Interviewer: The target is an antibiotic biosynthesis monooxygenase from an unclassified Cupriavidus, possibly one domain of it: MKPIAIIATITADPGAEAAVRDALMTAVPLVRQEPGCERYELLADIVNERSYVMVERWHSESDLEAHTKSPAFTQLASALAGIAKLSISRLTPMA

The starting design is a 72-residue minibinder: SEEEEVEKIKEEIEEEFEKLLEAAKNPNAPEEIEKYSSRLRKLFKKLKSYSPKYKKEFPEFPQRVYRALYIN

Co-folded model of the target and the binder:
Amino acid sequence: MKPIAIIATITADPGAEAAVRDALMTAVPLVRQEPGCERYELLADIVNERSYVMVERWHSESDLEAHTKSPAFTQLASALAGIAKLSISRLTPMA
Amino acid sequence: SEEEEVEKIKEEIEEEFEKLLEAAKNPNAPEEIEKYSSRLRKLFKKLKSYSPKYKKEFPEFPQRVYRALYIN
């Protein structure tokens, strides 16, 4: 199985920063318990206070796919819908 | 009516989601993916203005959309 990395950039709409932060913070401990989750680290952009980054590592594509169907993912998606922009990079770990 | 407006938004979400899935088949066209994602985000925002009905009728649409971004 090949590991897969994700860089998710989440940009809150103006005024939604706290709601987006709270939703992301809630997801962290839940997602870290999911099968195959090797890294799930929430970062705040130093310059852009509306921008957050989630650095993820999954044991396999199958584990990532299962994550996208999980209760924690569904809850997070529902909370972010309409108040944040999401940009995803799917990556192969090289080092 | 509110119900008619919600139903139209639901139909638009389904239409834009199908366009997103089609655009995602071409990873070299990020502008199209962003275009449909942006339209969906606005529709979700509009749908949330009807919070009680959104909660009962559309719990799975945000998950489906965000999943498409992760695995396509």

Where do they meet?

Designer: The binder's second and third helices cover the target's helical stretch from Leu64 to Leu80, the loop after it, and strand residues including Ile6, Glu56, Lys85, Leu86, Ile88 and Arg90. All structures and outcomes here are computed predictions, not measurements.

Interviewer: The first trial changes the binder's Tyr66→Phe, in helix three. What happens?

Designer: Predicted affinity rises, making this the working design. Both rings lie against the target's Phe73, Ala77, Leu80 and Leu86, a nonpolar patch that probably has little use for a hydroxyl. The binder's Tyr70 also gains packing against target Glu56.

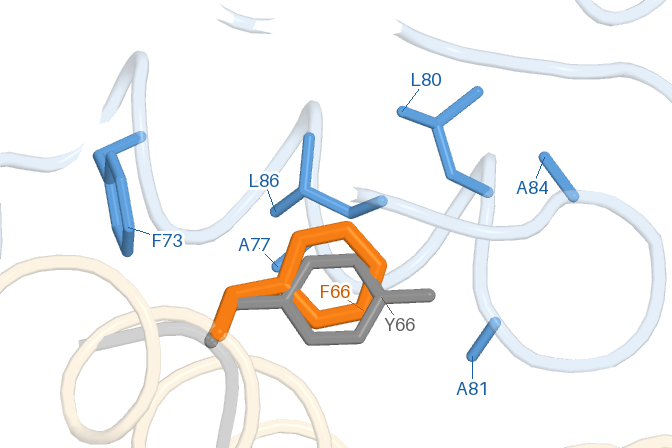
Tyr66→Phe beside target Phe73, Ala77, Leu80 and Leu86, with the old side chain gray, the new one orange and target residues blue. Each close-up shows one of several predicted models, with close polar atoms joined by dashes; the text counts only contacts that most of the models share.

Interviewer: What about Phe44→Asp, in helix two?

Designer: That is predicted to be very harmful, so Phe44 stays. Its ring rests on target Ala81, whereas the aspartate variant has no reliable docked position. Putting a charge against a methyl group plausibly costs water contacts and offers nothing in return.

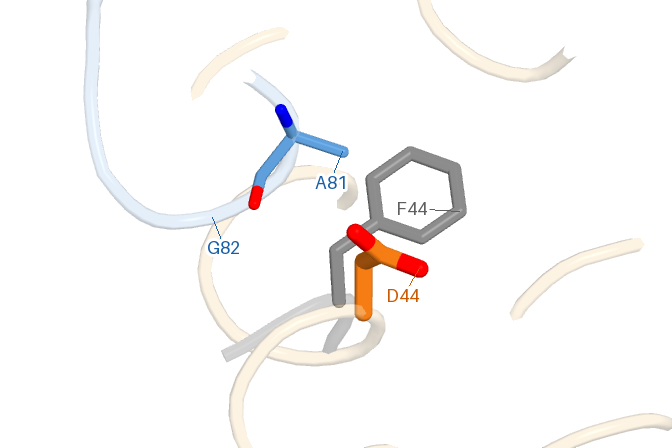
Phe44→Asp near target Ala81 and Gly82, with the variant laid onto the earlier design's pose.

Interviewer: And Tyr70→Phe, in helix three?

Designer: Predicted affinity falls sharply, and the change is dropped. Tyr70 hydrogen-bonds to target Glu56 and nestles among Leu64, Thr68, Phe73 and Ile88. With phenylalanine, the binder cannot be placed with confidence. Losing the hydroxyl may contribute, though that alone does not show the bond is indispensable.

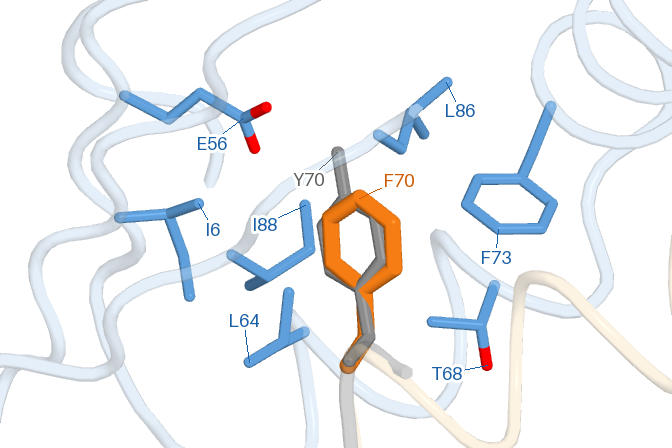
Tyr70→Phe among target Ile6, Glu56, Leu64, Thr68, Phe73 and Ile88.

Interviewer: How does Glu34→Asp, in helix two, fare?

Designer: It is predicted to be harmless, without any gain, so glutamate remains. Either acid forms a salt bridge with target Lys85, whose flexible side chain can presumably accommodate a shorter partner.

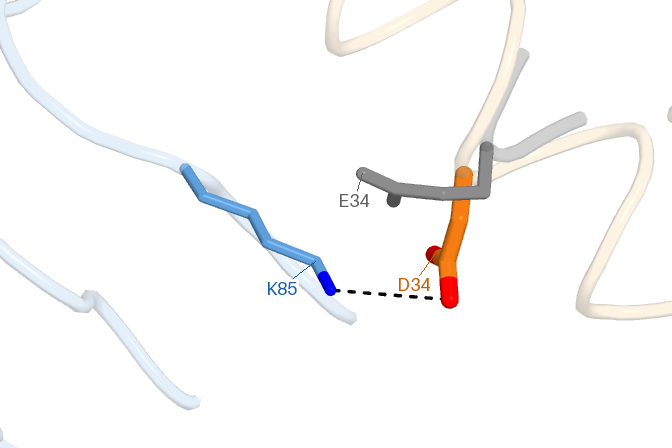
Glu34→Asp beside target Lys85.

Interviewer: Next is Ile71→His, near the binder's end.

Designer: The change is predicted to be severely harmful and is set aside. Ile71 hydrogen-bonds through its backbone to target Arg90, and with histidine no dependable complex emerges. Histidine has the same backbone, so that contact doesn't explain the loss. Its rigid ring may fit poorly here.

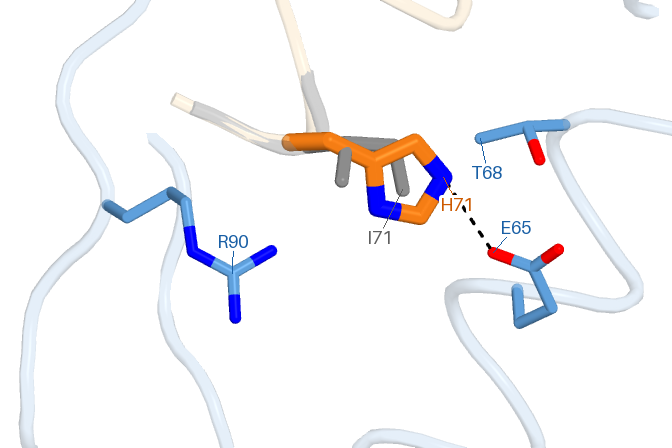
Ile71→His near target Glu65, Thr68 and Arg90.

Interviewer: What does Arg67→Ala do in helix three?

Designer: Predicted affinity rises, and alanine joins the working design. Arginine makes a salt bridge with target Glu65 and a hydrogen bond to Thr68, but also crowds the positively charged Lys69. Alanine simply sits against Thr68 and Phe73. Relief from that repulsion may outweigh the lost bonds.

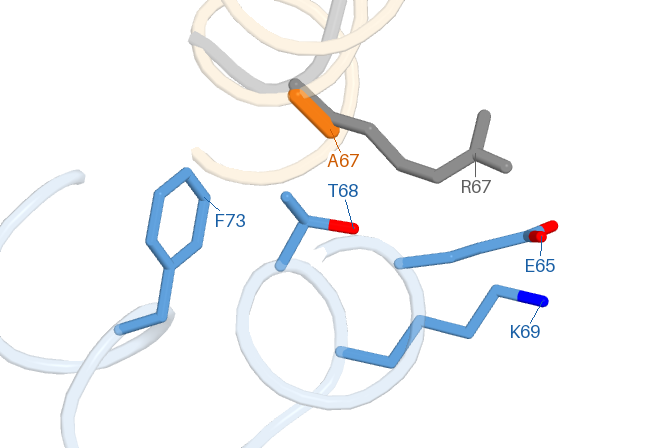
Arg67→Ala beside target Glu65, Thr68, Lys69 and Phe73.

Interviewer: And Lys48→Arg, in helix two?

Designer: This is predicted to be helpful and is kept. Lysine hydrogen-bonds to the target backbone at Ser78, Ala79 and Ala81 and leans on Ala81. Arginine keeps the bonds to Ala79 and Ala81 and lies against Ile83, while the binder's Tyr70 picks up target Leu86. Carbonyls exposed at the end of a helix probably suit arginine's broad, positively charged tip.

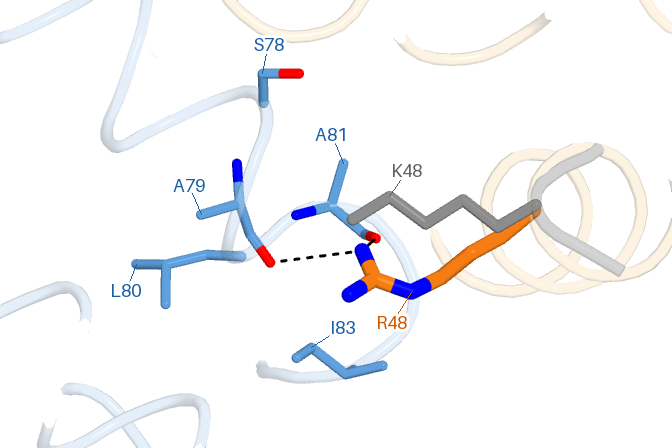
Lys48→Arg beside target Ser78, Ala79, Ala81 and Ile83.

Interviewer: What follows from Pro62→Ala, in helix three?

Designer: Predicted affinity rises, so it carries forward. Proline touches target Ala77, Ser78 and Ala81, and alanine only Ala77. However, the binder's Phe58 now meets Ser78 and Ala81, and its Arg48 bonds to the Ser78 backbone, although Tyr70 loses target Leu86. Removing proline may let the helix settle more comfortably.

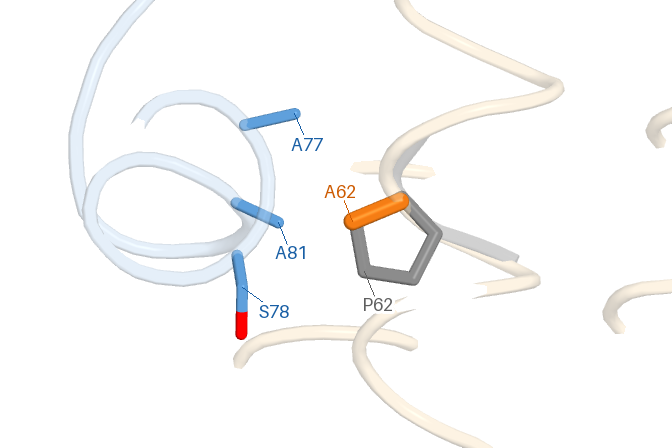
Pro62→Ala beside target Ala77, Ser78 and Ala81.

Interviewer: Now Ser51→Lys in helix two, with Pro59→Thr and Ile71→Leu in helix three.

Designer: Together they are predicted to be helpful, and all enter the working design. Lys51 grazes target Ser78, where serine had no steady contact. Thr59 keeps proline's packing on Ser78 and adds a hydrogen bond. Leu71 trades the backbone bond to target Arg90 for packing on Leu64, Glu65 and Thr68, while the binder's Leu69 loses its packing on target Leu86. The new bond and packing could both help, but no single change can take the credit.

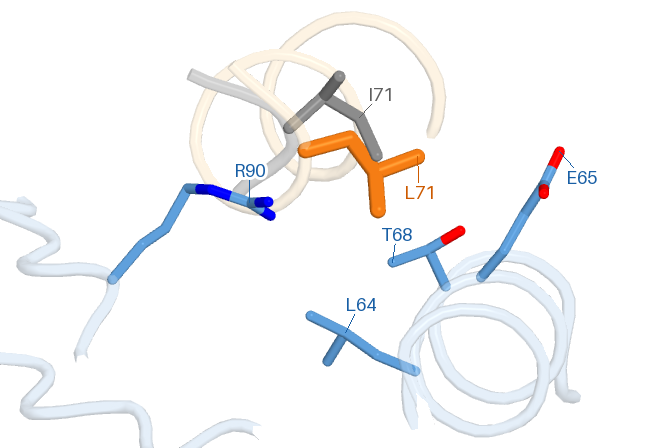
Ile71→Leu near target Leu64, Glu65, Thr68 and Arg90.

Interviewer: How about Arg41→Lys and Arg48→Leu in helix two, with Gln63→Asn in helix three?

Designer: Predicted affinity falls steeply, and none is kept. Lys41 stays against target Lys85, exchanges Gly82 for Ala84 and gains a salt bridge with Asp13. Asn63 keeps the bond to the target's Thr68 backbone, but swaps packing on Phe73 and Thr74 for a hydrogen bond to Thr74. Leu48 only brushes target Ala81 and Ile83, and its side chain cannot donate arginine's hydrogen bonds. That loss is a likely cause, but this trial doesn't isolate it.

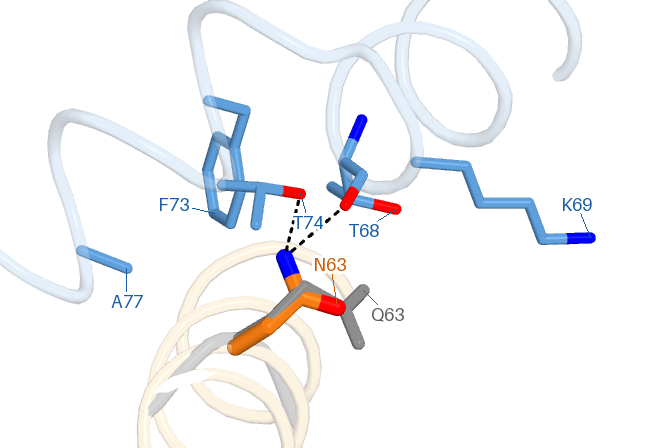
Gln63→Asn beside target Thr68, Phe73 and Thr74.

Interviewer: Then Ala24→Phe in helix one, Asn26→Lys in the following loop, and Ser49→Lys in helix two?

Designer: The set is predicted to be helpful and becomes part of the working design. None of these positions steadily touches the target, before or after, so the contacts don't explain the gain.

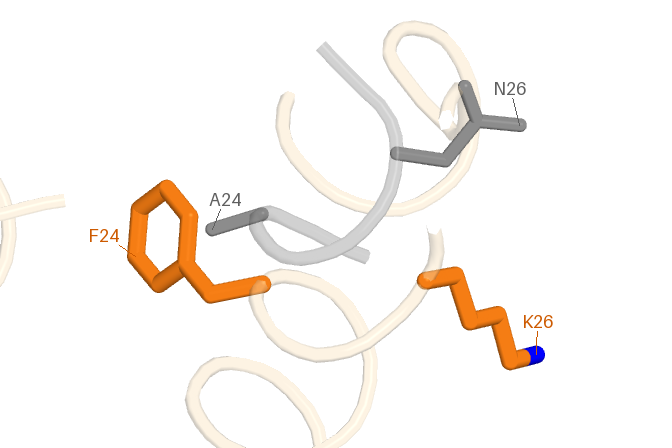
Ala24→Phe and Asn26→Lys, with no target residue close enough to be drawn.

Interviewer: What does Ala67→Gly do?

Designer: Predicted affinity holds about level, and alanine stays. Its packing on target Thr68 gives way to glancing contact with Thr68 and Phe73, and the binder's Gln63 loses Phe73. This suggests the earlier gain comes more from removing arginine than from alanine's methyl group.

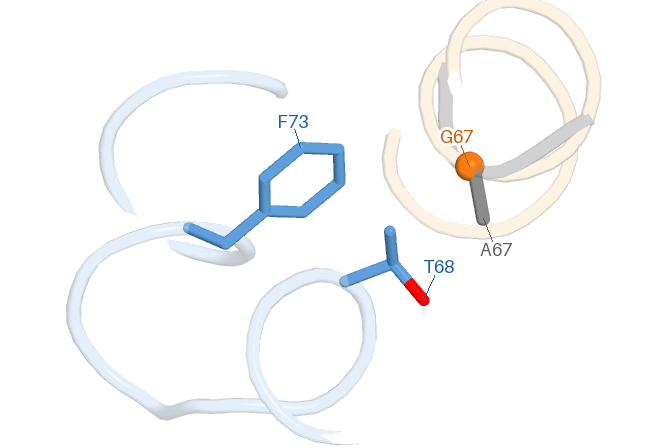
Ala67→Gly beside target Thr68 and Phe73.

Interviewer: And Leu71→Asn?

Designer: It is predicted to be harmless but no better, so leucine remains. Packing on target Leu64, Glu65 and Thr68 is replaced by a hydrogen bond to Thr68, which the binder's Ala67 stops touching. Polarity alone therefore seems an unlikely reason for histidine's result.

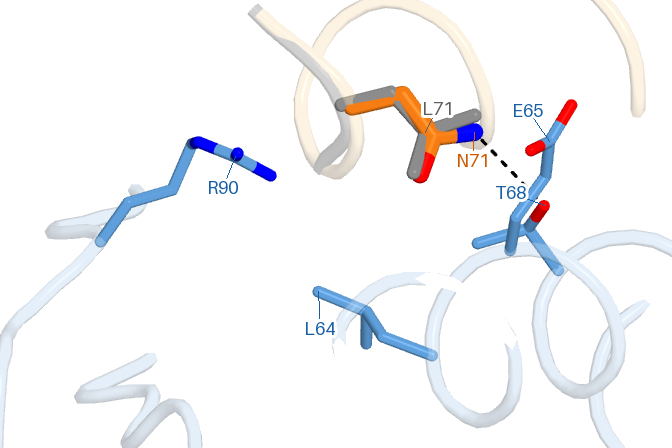
Leu71→Asn near target Leu64, Glu65, Thr68 and Arg90.

Interviewer: What about Lys45→Tyr in helix two, together with Phe66→Tyr and Tyr70→Leu?

Designer: Predicted affinity scarcely moves, and the working design stands. Tyr45 rests on target Gly82 as lysine does, and Tyr66 covers the same patch as phenylalanine. Leu70 loses the hydrogen bonds to target Glu56 and Arg90 but still packs among Ile6, Leu64, Thr68, Phe73 and Ile88. The binder's Arg41 gains target Gly82, and its Ala67 gains Phe73. Gains and losses might cancel, but the Glu56 bond is evidently dispensable in this setting, leaving the Tyr70→Phe result without a simple explanation.

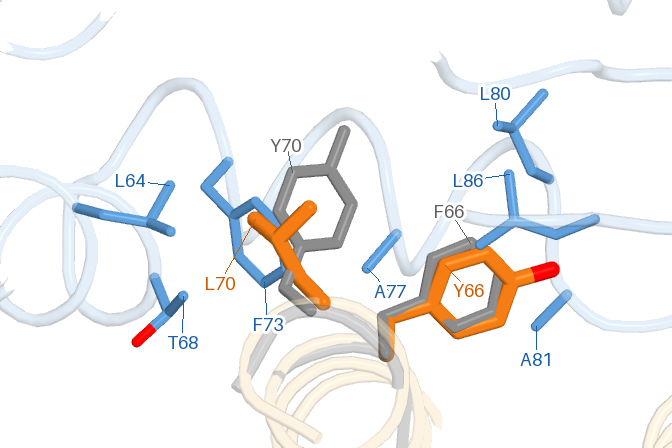
Tyr70→Leu and Phe66→Tyr among target Leu64, Thr68, Phe73, Ala77, Leu80 and Leu86.

Interviewer: How does Phe44→Leu fare?

Designer: This one is predicted to be harmless, with no advantage, and is not adopted. Leucine covers target Ala81 too, though the binder's Lys51 loses a hydrogen bond to target Ser78. Taken with the aspartate result, this suggests the position needs a nonpolar side chain, aromatic or not.

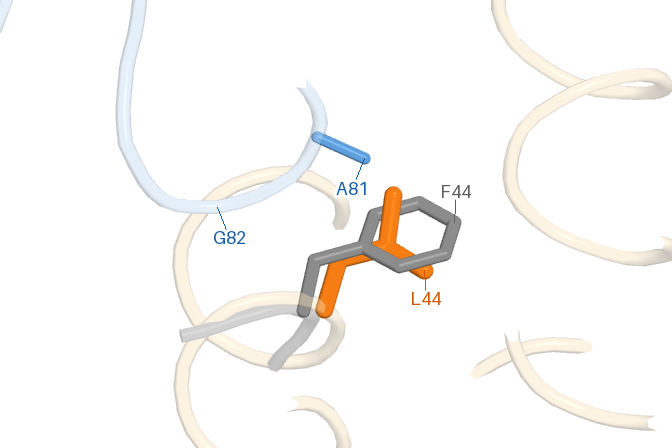
Phe44→Leu near target Ala81 and Gly82.

Interviewer: And Ala62→Ser, Leu69→Phe and Leu71→Ala, all in helix three?

Designer: Predicted affinity is essentially unchanged, so none is kept. Ser62 touches target Ala77 as alanine does. Phe69 packs on target Leu86, which leucine only skims, and the binder's Ala67 gains Phe73. Ala71 gives up leucine's packing and just reaches target Arg90. These effects may offset one another.

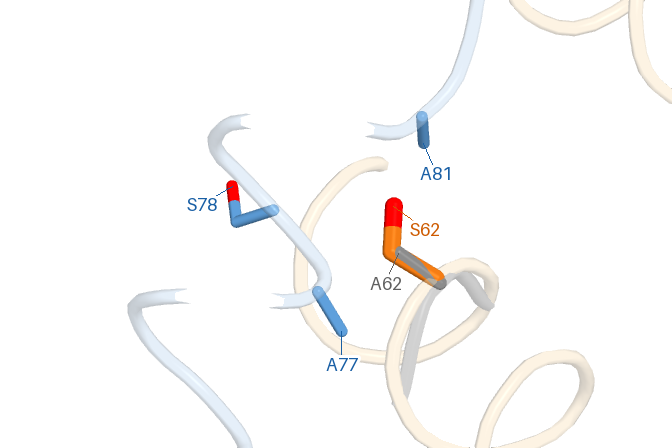
Ala62→Ser beside target Ala77, Ser78 and Ala81.

Interviewer: Which design comes out best overall?

Designer: The one carrying Ala24→Phe, Asn26→Lys, Lys48→Arg, Ser49→Lys, Ser51→Lys, Pro59→Thr, Pro62→Ala, Tyr66→Phe, Arg67→Ala and Ile71→Leu. Its interface is confidently modelled, and its predicted affinity is far above the starting design's.

Its sequence is: SEEEEVEKIKEEIEEEFEKLLEAFKKPNAPEEIEKYSSRLRKLFKKLRKYKPKYKKEFTEFAQRVFAALYLN

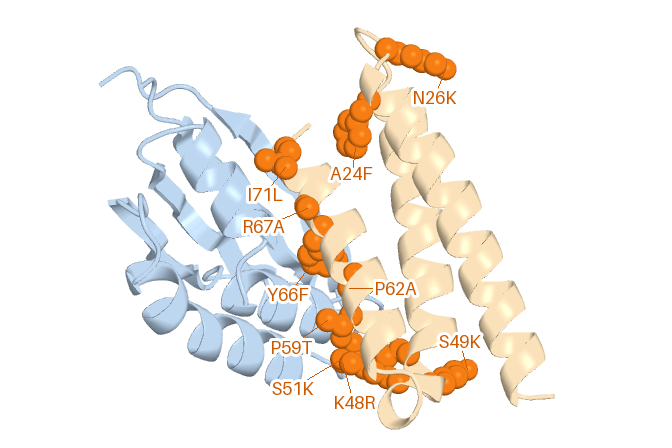
The whole final complex, with the target pale blue, the binder pale orange and side chains that differ from the start as orange spheres.

Interviewer: So what does this target want from a binder?

Designer: The predictions favor a nonpolar core: binder Phe66 against target Phe73, Ala77, Leu80 and Leu86, and phenylalanine or leucine at binder position 44 over Ala81. Binder Tyr70 fills the pocket by target Ile6, Leu64 and Ile88 and bonds to Glu56, with leucine tolerated there alongside other changes.

Around that core, they favor binder Arg48 facing the backbone carbonyls around target Ala79 and Ala81, and small residues at binder positions 62 and 67. Either acid serves at binder position 34, opposite target Lys85. The best design also has Lys51 and Thr59 bonding to target Ser78, Gln63 bonding to the Thr68 backbone, and Leu71 packing beside Leu64, though their separate contributions are uncertain.

On the binder, the predictions argue against aspartate at 44, phenylalanine at 70, histidine at 71, proline at 62, arginine at 67 next to target Lys69, and the combination of Lys41, Leu48 and Asn63.